# Nanobody mutants against a bacterial glutaredoxin domain-containing protein

Target, a glutaredoxin domain-containing protein from Bacteria: MAAKVEIYGTSFCRHCLAARQLLDARQIDYTEYLIDLMPLERAEMLRRCGRKKVPQILINNLAIGGDEDLMALDATGELDRLLSQS

Starting nanobody (VHH), numbered sequentially along the chain: QVQLVESGGGSVQAGGSLRLSCAASGTTSLIDEMGWFRQAPGKEREGVAALIVRSGKTYYADSVKGRFTVSLDNAKNTVYLQMNSLKPEDTALYYCAALLDLGLRGSPYGAEVYWGQGTQVTVSA

Predicted complex (target, then binder):
Amino acid sequence: MAAKVEIYGTSFCRHCLAARQLLDARQIDYTEYLIDLMPLERAEMLRRCGRKKVPQILINNLAIGGDEDLMALDATGELDRLLSQS
Amino acid sequence: QVQLVESGGGSVQAGGSLRLSCAASGTTSLIDEMGWFRQAPGKEREGVAALIVRSGKTYYADSVKGRFTVSLDNAKNTVYLQMNSLKPEDTALYYCAALLDLGLRGSPYGAEVYWGQGTQVTVSA
């Protein structure tokens, strides 16, 4: 089963673009929620991630942080491990 | 860099329709996202609709869902906003925006947002 990857972001967000680009380059499918347009998803982001800043990324319901955290996981090989735990 | 030129604004009665256009020129191949914002007098600017160019996915503010449709003509580098069932509350200056990836892959410092000058939409009761 493919890992469930989700991004909470806002429209026109530079850090959100960075996260999308990494996932796209790795051919990883994801669902994106734009909390500036979708106010109910803002509350859900806070509930699931405990943070108000975007982006927030979850892999198999585990909040892993933002675009810089995603990049760090990729650089160390940990991203592949997280994706395989589906 | 890109230049964004909006057109199609105007005055209509409530229930009417308008179609806004935003033509992009310049380094348009670098555009990752296009969309629309609006600002009414005395209010904060708010997002209306966004389109992610690579995926074609569209997103809408709850206040316009089902009434507005954003679309992109890649051949003309033009994003549209079809506005149906217009309400007086939709009265605002509407801005087109584009997010560009300036070539620093994976870096937010390589991305930049460009804005149009805006086109006025006025909806009378």

All structures and binding outcomes described here were computed, not measured.

## Contacts around target Phe12 and Arg14

Changing Ala111 to Pro, in the nanobody's CDR3, was predicted to destabilize the complex relative to the starting design, which served as the first reference. Alanine had packed against target Arg14, whereas proline only grazed it. Nanobody Pro108 also came away from target Arg14 and His15, although Asp101 of the same loop gained contact with target Leu17. The rigid ring may have shifted the loop on the target's helix. The change was dropped.

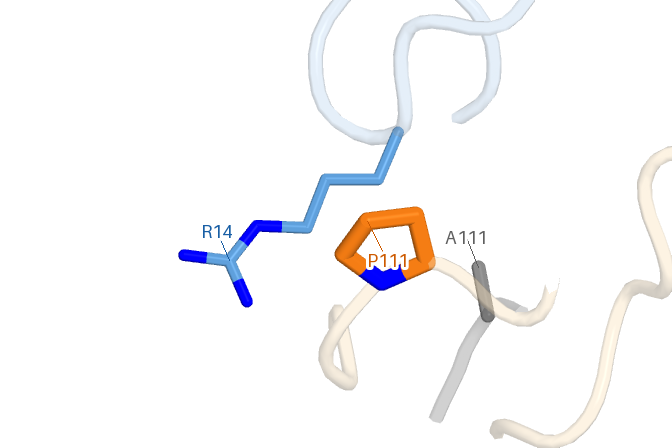
Ala111 to Pro near target Arg14, with the earlier binder laid onto the new pose; in the close-ups the old side chain is gray, the new one orange and target residues blue. Here and below, any dashes link polar atoms that lie close in one sampled model; the text goes by what most predictions agree on, which may be fewer bonds.

The mutant with Glu33 to Ile, in CDR1, came out far behind in the prediction and was discarded. Glutamate had packed on target Ser11 and Phe12, hydrogen-bonded to the Phe12 backbone and formed a salt bridge with target Arg20. Isoleucine can make neither polar interaction, and no reliable binding pose emerged, suggesting that this position anchored the interface.

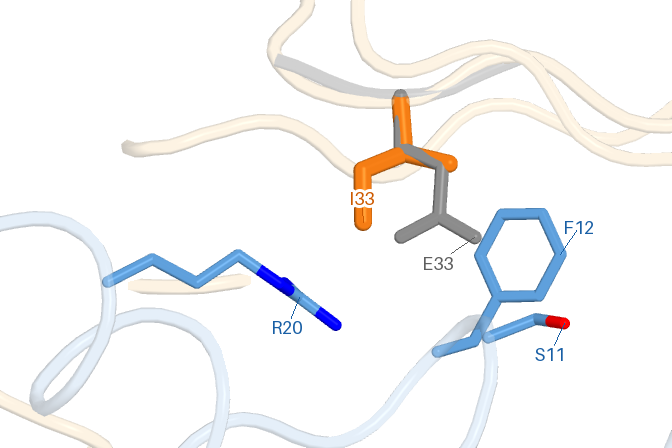
Glu33 to Ile beside target Ser11, Phe12 and Arg20.

For Glu33 to Thr, the predicted effect was negative. Threonine still packed on target Phe12 but gave up the Ser11 contact, the backbone hydrogen bond and the Arg20 salt bridge. A short, neutral side chain presumably could not span these partners, and a new contact between nanobody Tyr59 and target Met38 did not compensate. Glu33 stayed in place.

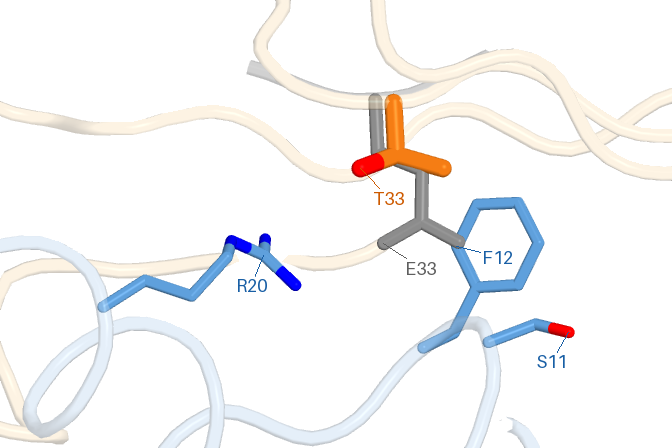
Glu33 to Thr, shown with target Ser11, Phe12 and Arg20.

A mutant combining Ser55 to Asn in CDR2 with Leu100 to His and Val113 to Ile in CDR3 outperformed the reference in silico. Ser55 had lacked a stable partner, and asparagine just brushed target Tyr30. Neither residue at position 100 made a lasting contact with the target. Ile113 packed on target Phe12 as valine had, offering a little more nonpolar surface to the aromatic ring.

The clearest difference lay elsewhere in CDR3: Tyr109 now packed on target His15 and Ala18 and hydrogen-bonded to target Asp67, while nanobody Pro108 left His15. This rearrangement may explain the predicted gain, but it could not be assigned to any one change. All three were carried into the new reference.

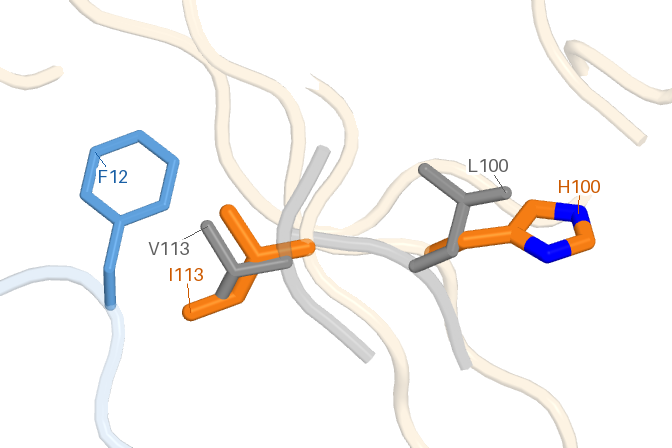
Val113 to Ile and Leu100 to His, with target Phe12 drawn.

Pairing Gly35 to Arg in CDR1 with Ala97 to Gly in CDR3 gave a predicted loss. Where glycine had scarcely reached target Phe12, Arg35 packed on target Ser11, Phe12 and Leu37, hydrogen-bonded to Ser11 and formed a salt bridge with target Asp36. Nanobody Trp115 also met Phe12. Position 97, however, lost most of its packing on that ring along with its methyl group. That loss, or the cost of accommodating a bulky charge, may have outweighed the added contacts. Neither change was kept.

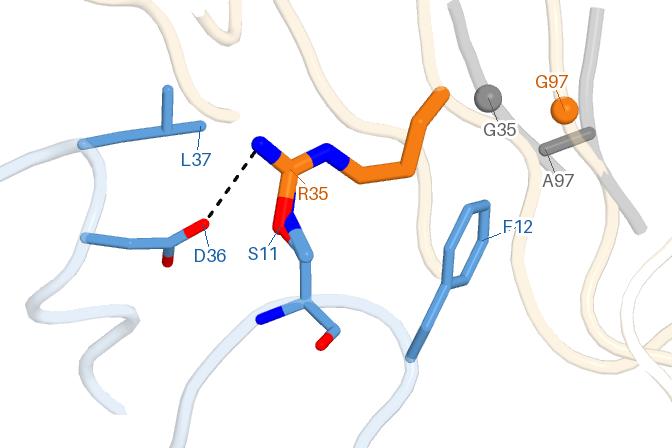
Gly35 to Arg and Ala97 to Gly among target Ser11, Phe12, Asp36 and Leu37.

With Glu33 to Asp, the nanobody underperformed the reference by a wide margin in silico. Aspartate retained the packing on target Phe12, the hydrogen bond to its backbone and the salt bridge with target Arg20, losing only the Ser11 contact. So small a difference did not explain so large an effect, though a side chain one carbon shorter might reach the same partners only under strain. Charge alone was evidently insufficient, and glutamate was retained.

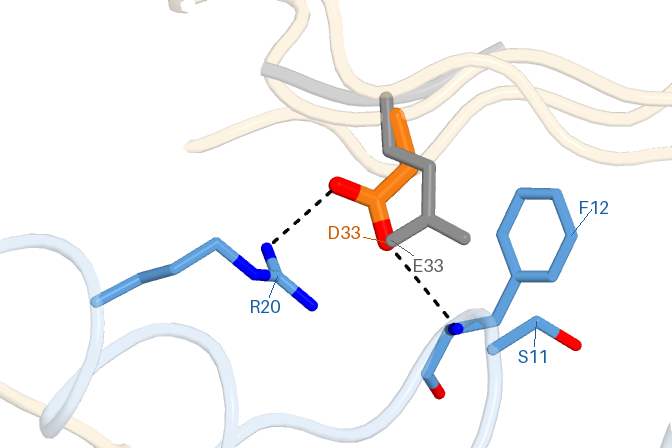
Glu33 to Asp next to target Ser11, Phe12 and Arg20.

## Contacts around target Leu17 and Arg20

The combination of Asp32 to Val and Met34 to Phe in CDR1 with Pro108 to Asp in CDR3 was predicted to destabilize the complex. Val32 preserved the packing on target Leu17 but could not replace the aspartate's salt bridge with target Arg20. Phe34, like methionine, remained at the fringe of target Phe12, and Asp108 lost the proline's faint contact with target Arg14.

Three other nanobody interactions also disappeared: Glu33 with target Ser11, Ile52 with target Arg20, and the hydrogen bond from Tyr109 to target Asp67. The disturbance thus involved all three CDRs, with no single cause identifiable, and the reference stood.

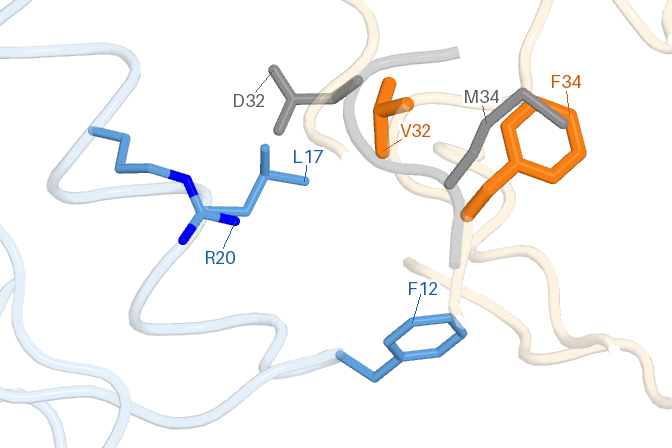
Asp32 to Val and Met34 to Phe, with target Phe12, Leu17 and Arg20.

A large predicted loss followed when Tyr59 to Arg in CDR2 was combined with Leu99 to Trp and Ala111 to Glu in CDR3. In the reference, Tyr59 lay against target Leu34, Leu99 packed on target Phe12 and Leu17, and the Ala111 backbone hydrogen-bonded to target Arg14. The mutant could not be placed on the target with confidence. A charge beside Leu34, crowding by tryptophan or a longer side chain at position 111 could each have contributed. The set was rejected.

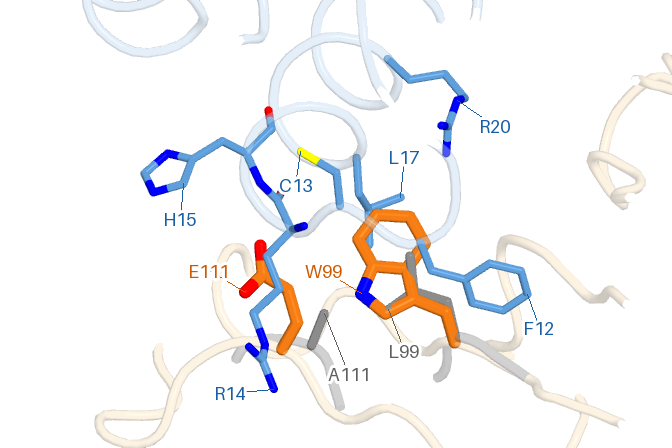
Leu99 to Trp and Ala111 to Glu laid onto the earlier design's pose, near target Phe12, Arg14, Leu17 and Arg20.

The single CDR2 change Ile52 to Met was predicted to stabilize the complex. Isoleucine had packed on target Arg20; methionine kept that contact and also reached Leu34 on a target strand. Its longer, unbranched and flexible side chain probably let it bridge the two while covering more nonpolar surface. This mutant became the reference.

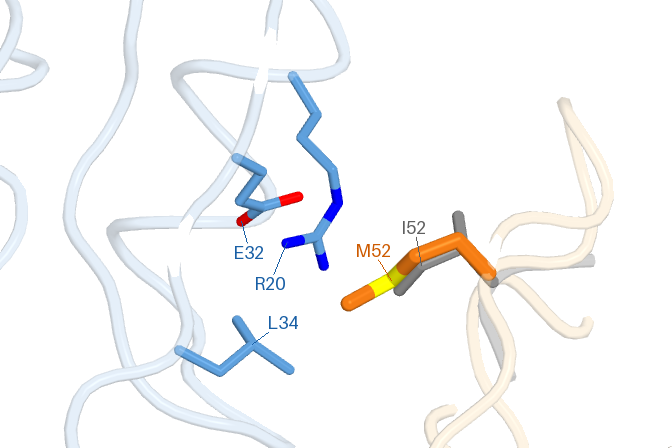
Ile52 to Met with target Arg20, Glu32 and Leu34.

## CDR3 along the target helix

Ala111 to Pro, now made on the Met52 reference, came out behind in the prediction. Proline packed on target Arg14 and Leu17, but the alanine's backbone hydrogen bond to Arg14 was gone. Within CDR3, Pro108 also lost target Leu17 and Ala18, and Tyr109 lost target His15. As on the starting design, the cost appeared to extend to neighbouring loop residues, so Ala111 was kept.

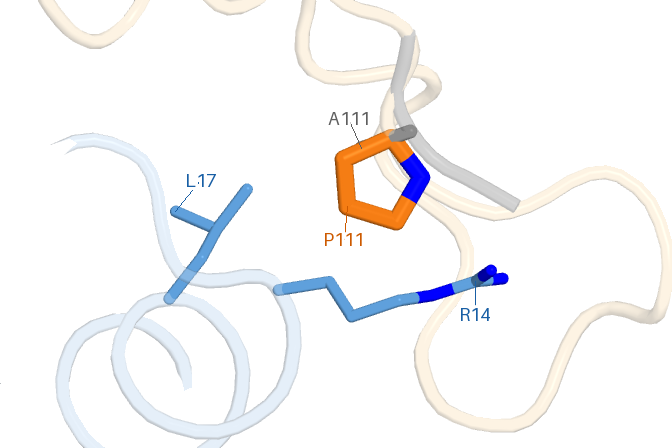
Ala111 to Pro beside target Arg14 and Leu17.

The predicted effect of Ala98 to Ile together with Ala111 to Trp was strongly negative. Ile98 was no more engaged with target Phe12 than alanine had been. Trp111 packed on target Arg14 without the backbone hydrogen bond, and nanobody Pro108 and Tyr109 lost the same contacts as with Pro111. This shared pattern suggested that a small residue at 111 lets the loop settle onto the helix, although Ile98 may have added to the damage. Both changes were discarded.

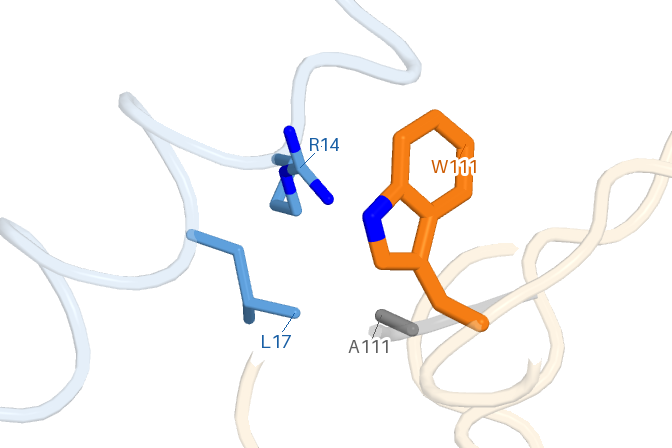
Ala111 to Trp, shown with target Arg14 and Leu17.

The CDR3 mutant carrying Ala98 to Val and Pro108 to Ile underperformed in silico and was not adopted. Position 98 again made only marginal contact with target Phe12. Pro108 had rested on target Leu17 and Ala18, whereas isoleucine packed on target Arg14 and His15. Nanobody Ala111 gained packing on Arg14, but Tyr109 lost target His15, Ala18 and its hydrogen bond to target Asp67. Proline's constrained backbone may have helped to position this tyrosine, though its role was not separated from that of position 98.

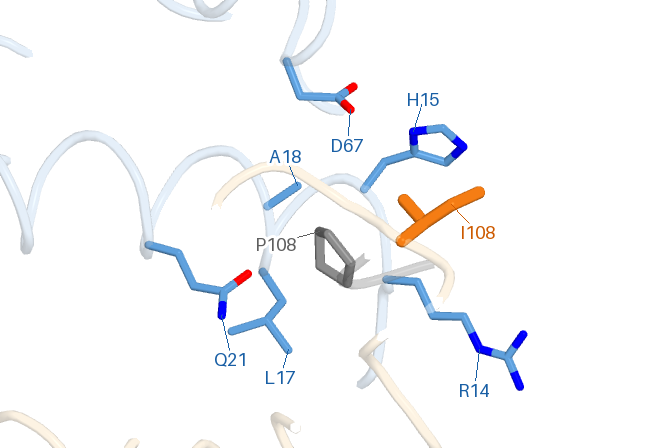
Pro108 to Ile among target Arg14, His15, Leu17, Ala18, Gln21 and Asp67.

## CDR2 and the adjoining loops

Ala50 to Asn in CDR2, made with Leu99 to Arg in CDR3, produced a predicted loss. Alanine had only skimmed target Ser11, Leu34 and Leu37; asparagine hydrogen-bonded to Ser11 and packed on Leu34, while nanobody Asn55 gained a hydrogen bond to target Tyr30. Arg99 still packed on target Phe12 and Leu17, but it brought a positive charge close to target Arg20.

The salt bridge from nanobody Asp32 to Arg20 was lost, as were the contacts of nanobody Glu33 with Ser11 and Pro108 with Leu17. Repulsion between the arginines was a plausible cause, though Asn50 was not tested alone. The reference was unchanged.

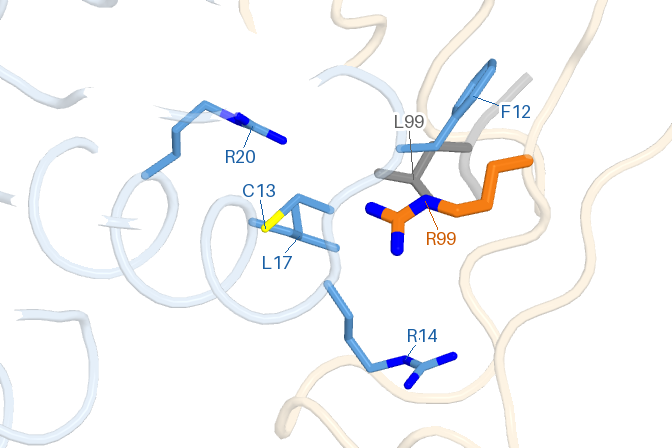
Leu99 to Arg near target Phe12, Arg14, Leu17 and Arg20.

A mutant with Glu33 to Leu, Met52 to Gly and Asp101 to Leu, one change in each CDR, fell far behind in the prediction and was dropped. It yielded no dependable pose. The changes removed the carboxylate that linked target Phe12 and Arg20, the methionine that spanned target Arg20 and Leu34, and the group that hydrogen-bonded to target Gln21. The earlier results at position 33 suggested that losing glutamate might have been enough, but the individual effects were unresolved.

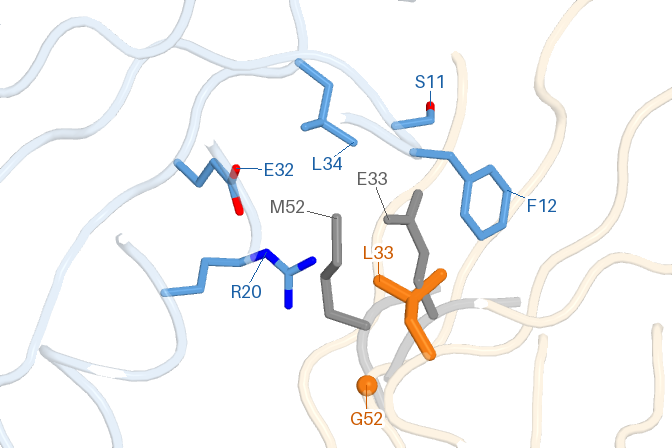
Glu33 to Leu and Met52 to Gly, with target Ser11, Phe12, Arg20, Glu32 and Leu34.

Together, Tyr59 to Phe, Ala98 to Trp and Leu99 to Val were predicted to destabilize the complex severely. In the reference, Tyr59 packed on target Glu32 and Leu34, Ala98 lay at the edge of target Phe12, and Leu99 covered target Phe12 and Leu17. The mutant's pose was too uncertain to assign contacts. Tryptophan may not have fitted at position 98, valine may have been too short to span both partners, or the tyrosine hydroxyl may have mattered. None of the three was retained.

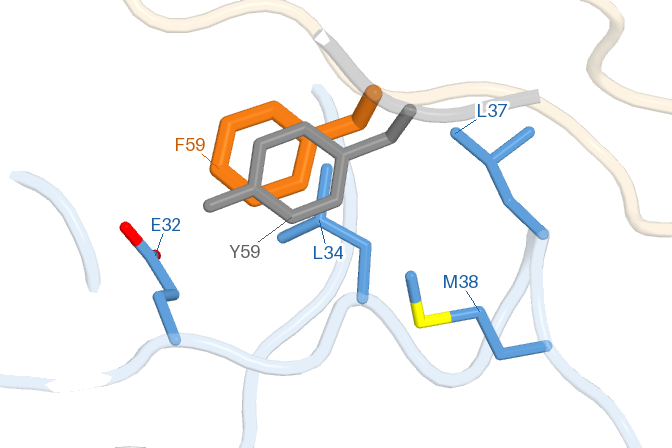
Tyr59 to Phe beside target Glu32, Leu34, Leu37 and Met38.

Lys57 to Arg in CDR2, combined with Asp101 to Asn in CDR3, came out ahead in the prediction. Lysine had made no persistent contact, and arginine only lightly touched target Tyr30. Asn101 kept the packing on target Leu17 but lost the hydrogen bond to target Gln21, and the salt bridge between nanobody Asp32 and target Arg20 also disappeared.

In exchange, nanobody Tyr59 reached target Met38 and Tyr109 reached target Met71. Broader packing by these tyrosines may have outweighed the polar losses, although the contacts did not reveal which change was responsible. Both were carried forward.

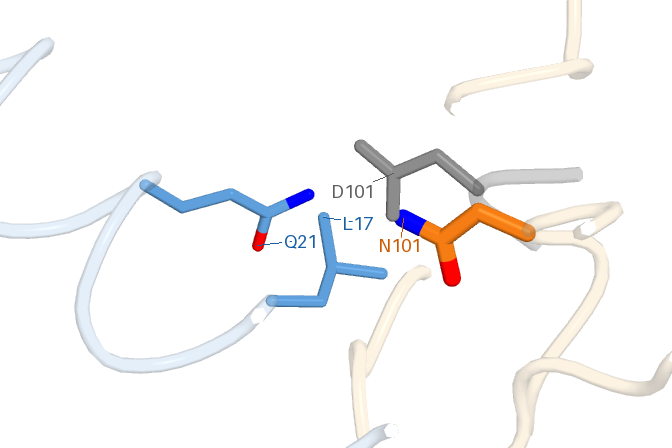
Asp101 to Asn with target Leu17 and Gln21.

## The interface as a whole

The best design carried Ile52 to Met, Ser55 to Asn, Lys57 to Arg, Leu100 to His, Asp101 to Asn and Val113 to Ile. It far outperformed the starting nanobody in silico, and its interface was predicted with moderate confidence.

Final nanobody: QVQLVESGGGSVQAGGSLRLSCAASGTTSLIDEMGWFRQAPGKEREGVAALMVRNGRTYYADSVKGRFTVSLDNAKNTVYLQMNSLKPEDTALYYCAALHNLGLRGSPYGAEIYWGQGTQVTVSA

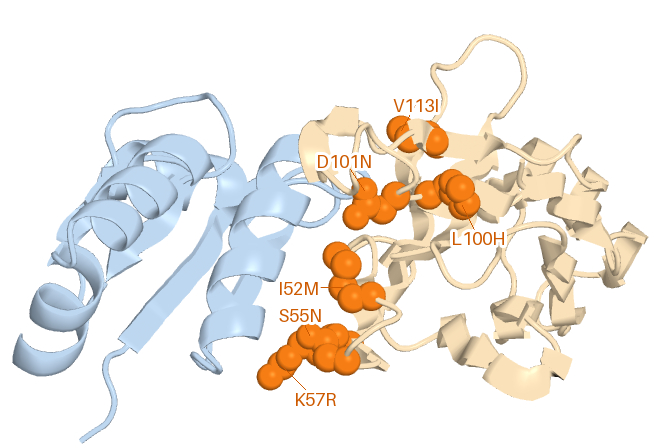
The final complex, with the target in pale blue, the binder in pale orange and the side chains that differ from the start as orange spheres.

The predictions favored a nonpolar cradle for target Phe12, supplied by nanobody Phe37, Ala97, Leu99 and Ile113, with Leu99 also covering target Leu17. Beside it they favored glutamate at position 33, linking the target's Phe12 backbone to Arg20; even aspartate was a poor substitute. In CDR2, flexible Met52 bridged target Arg20 and Leu34, aromatic Tyr59 covered target Glu32, Leu34 and Met38, and Arg54, never varied, paired with target Asp24. In CDR3, the preferred arrangement had a small Ala111 at target Arg14, Pro108 on the helix, and Tyr109 packing on target His15, Ala18 and Met71 while hydrogen-bonding to target Asp67.

The predictions argued against replacing Glu33 or putting proline at position 111. Less certainly, because these changes came in combinations, they disfavored larger residues at nanobody positions 98 and 111, replacement of Pro108 and a positive charge at position 99 near target Arg20. The nanobody's Asp32 salt bridge and its hydrogen bond to target Gln21 appeared dispensable, and added contacts did not by themselves ensure a predicted gain.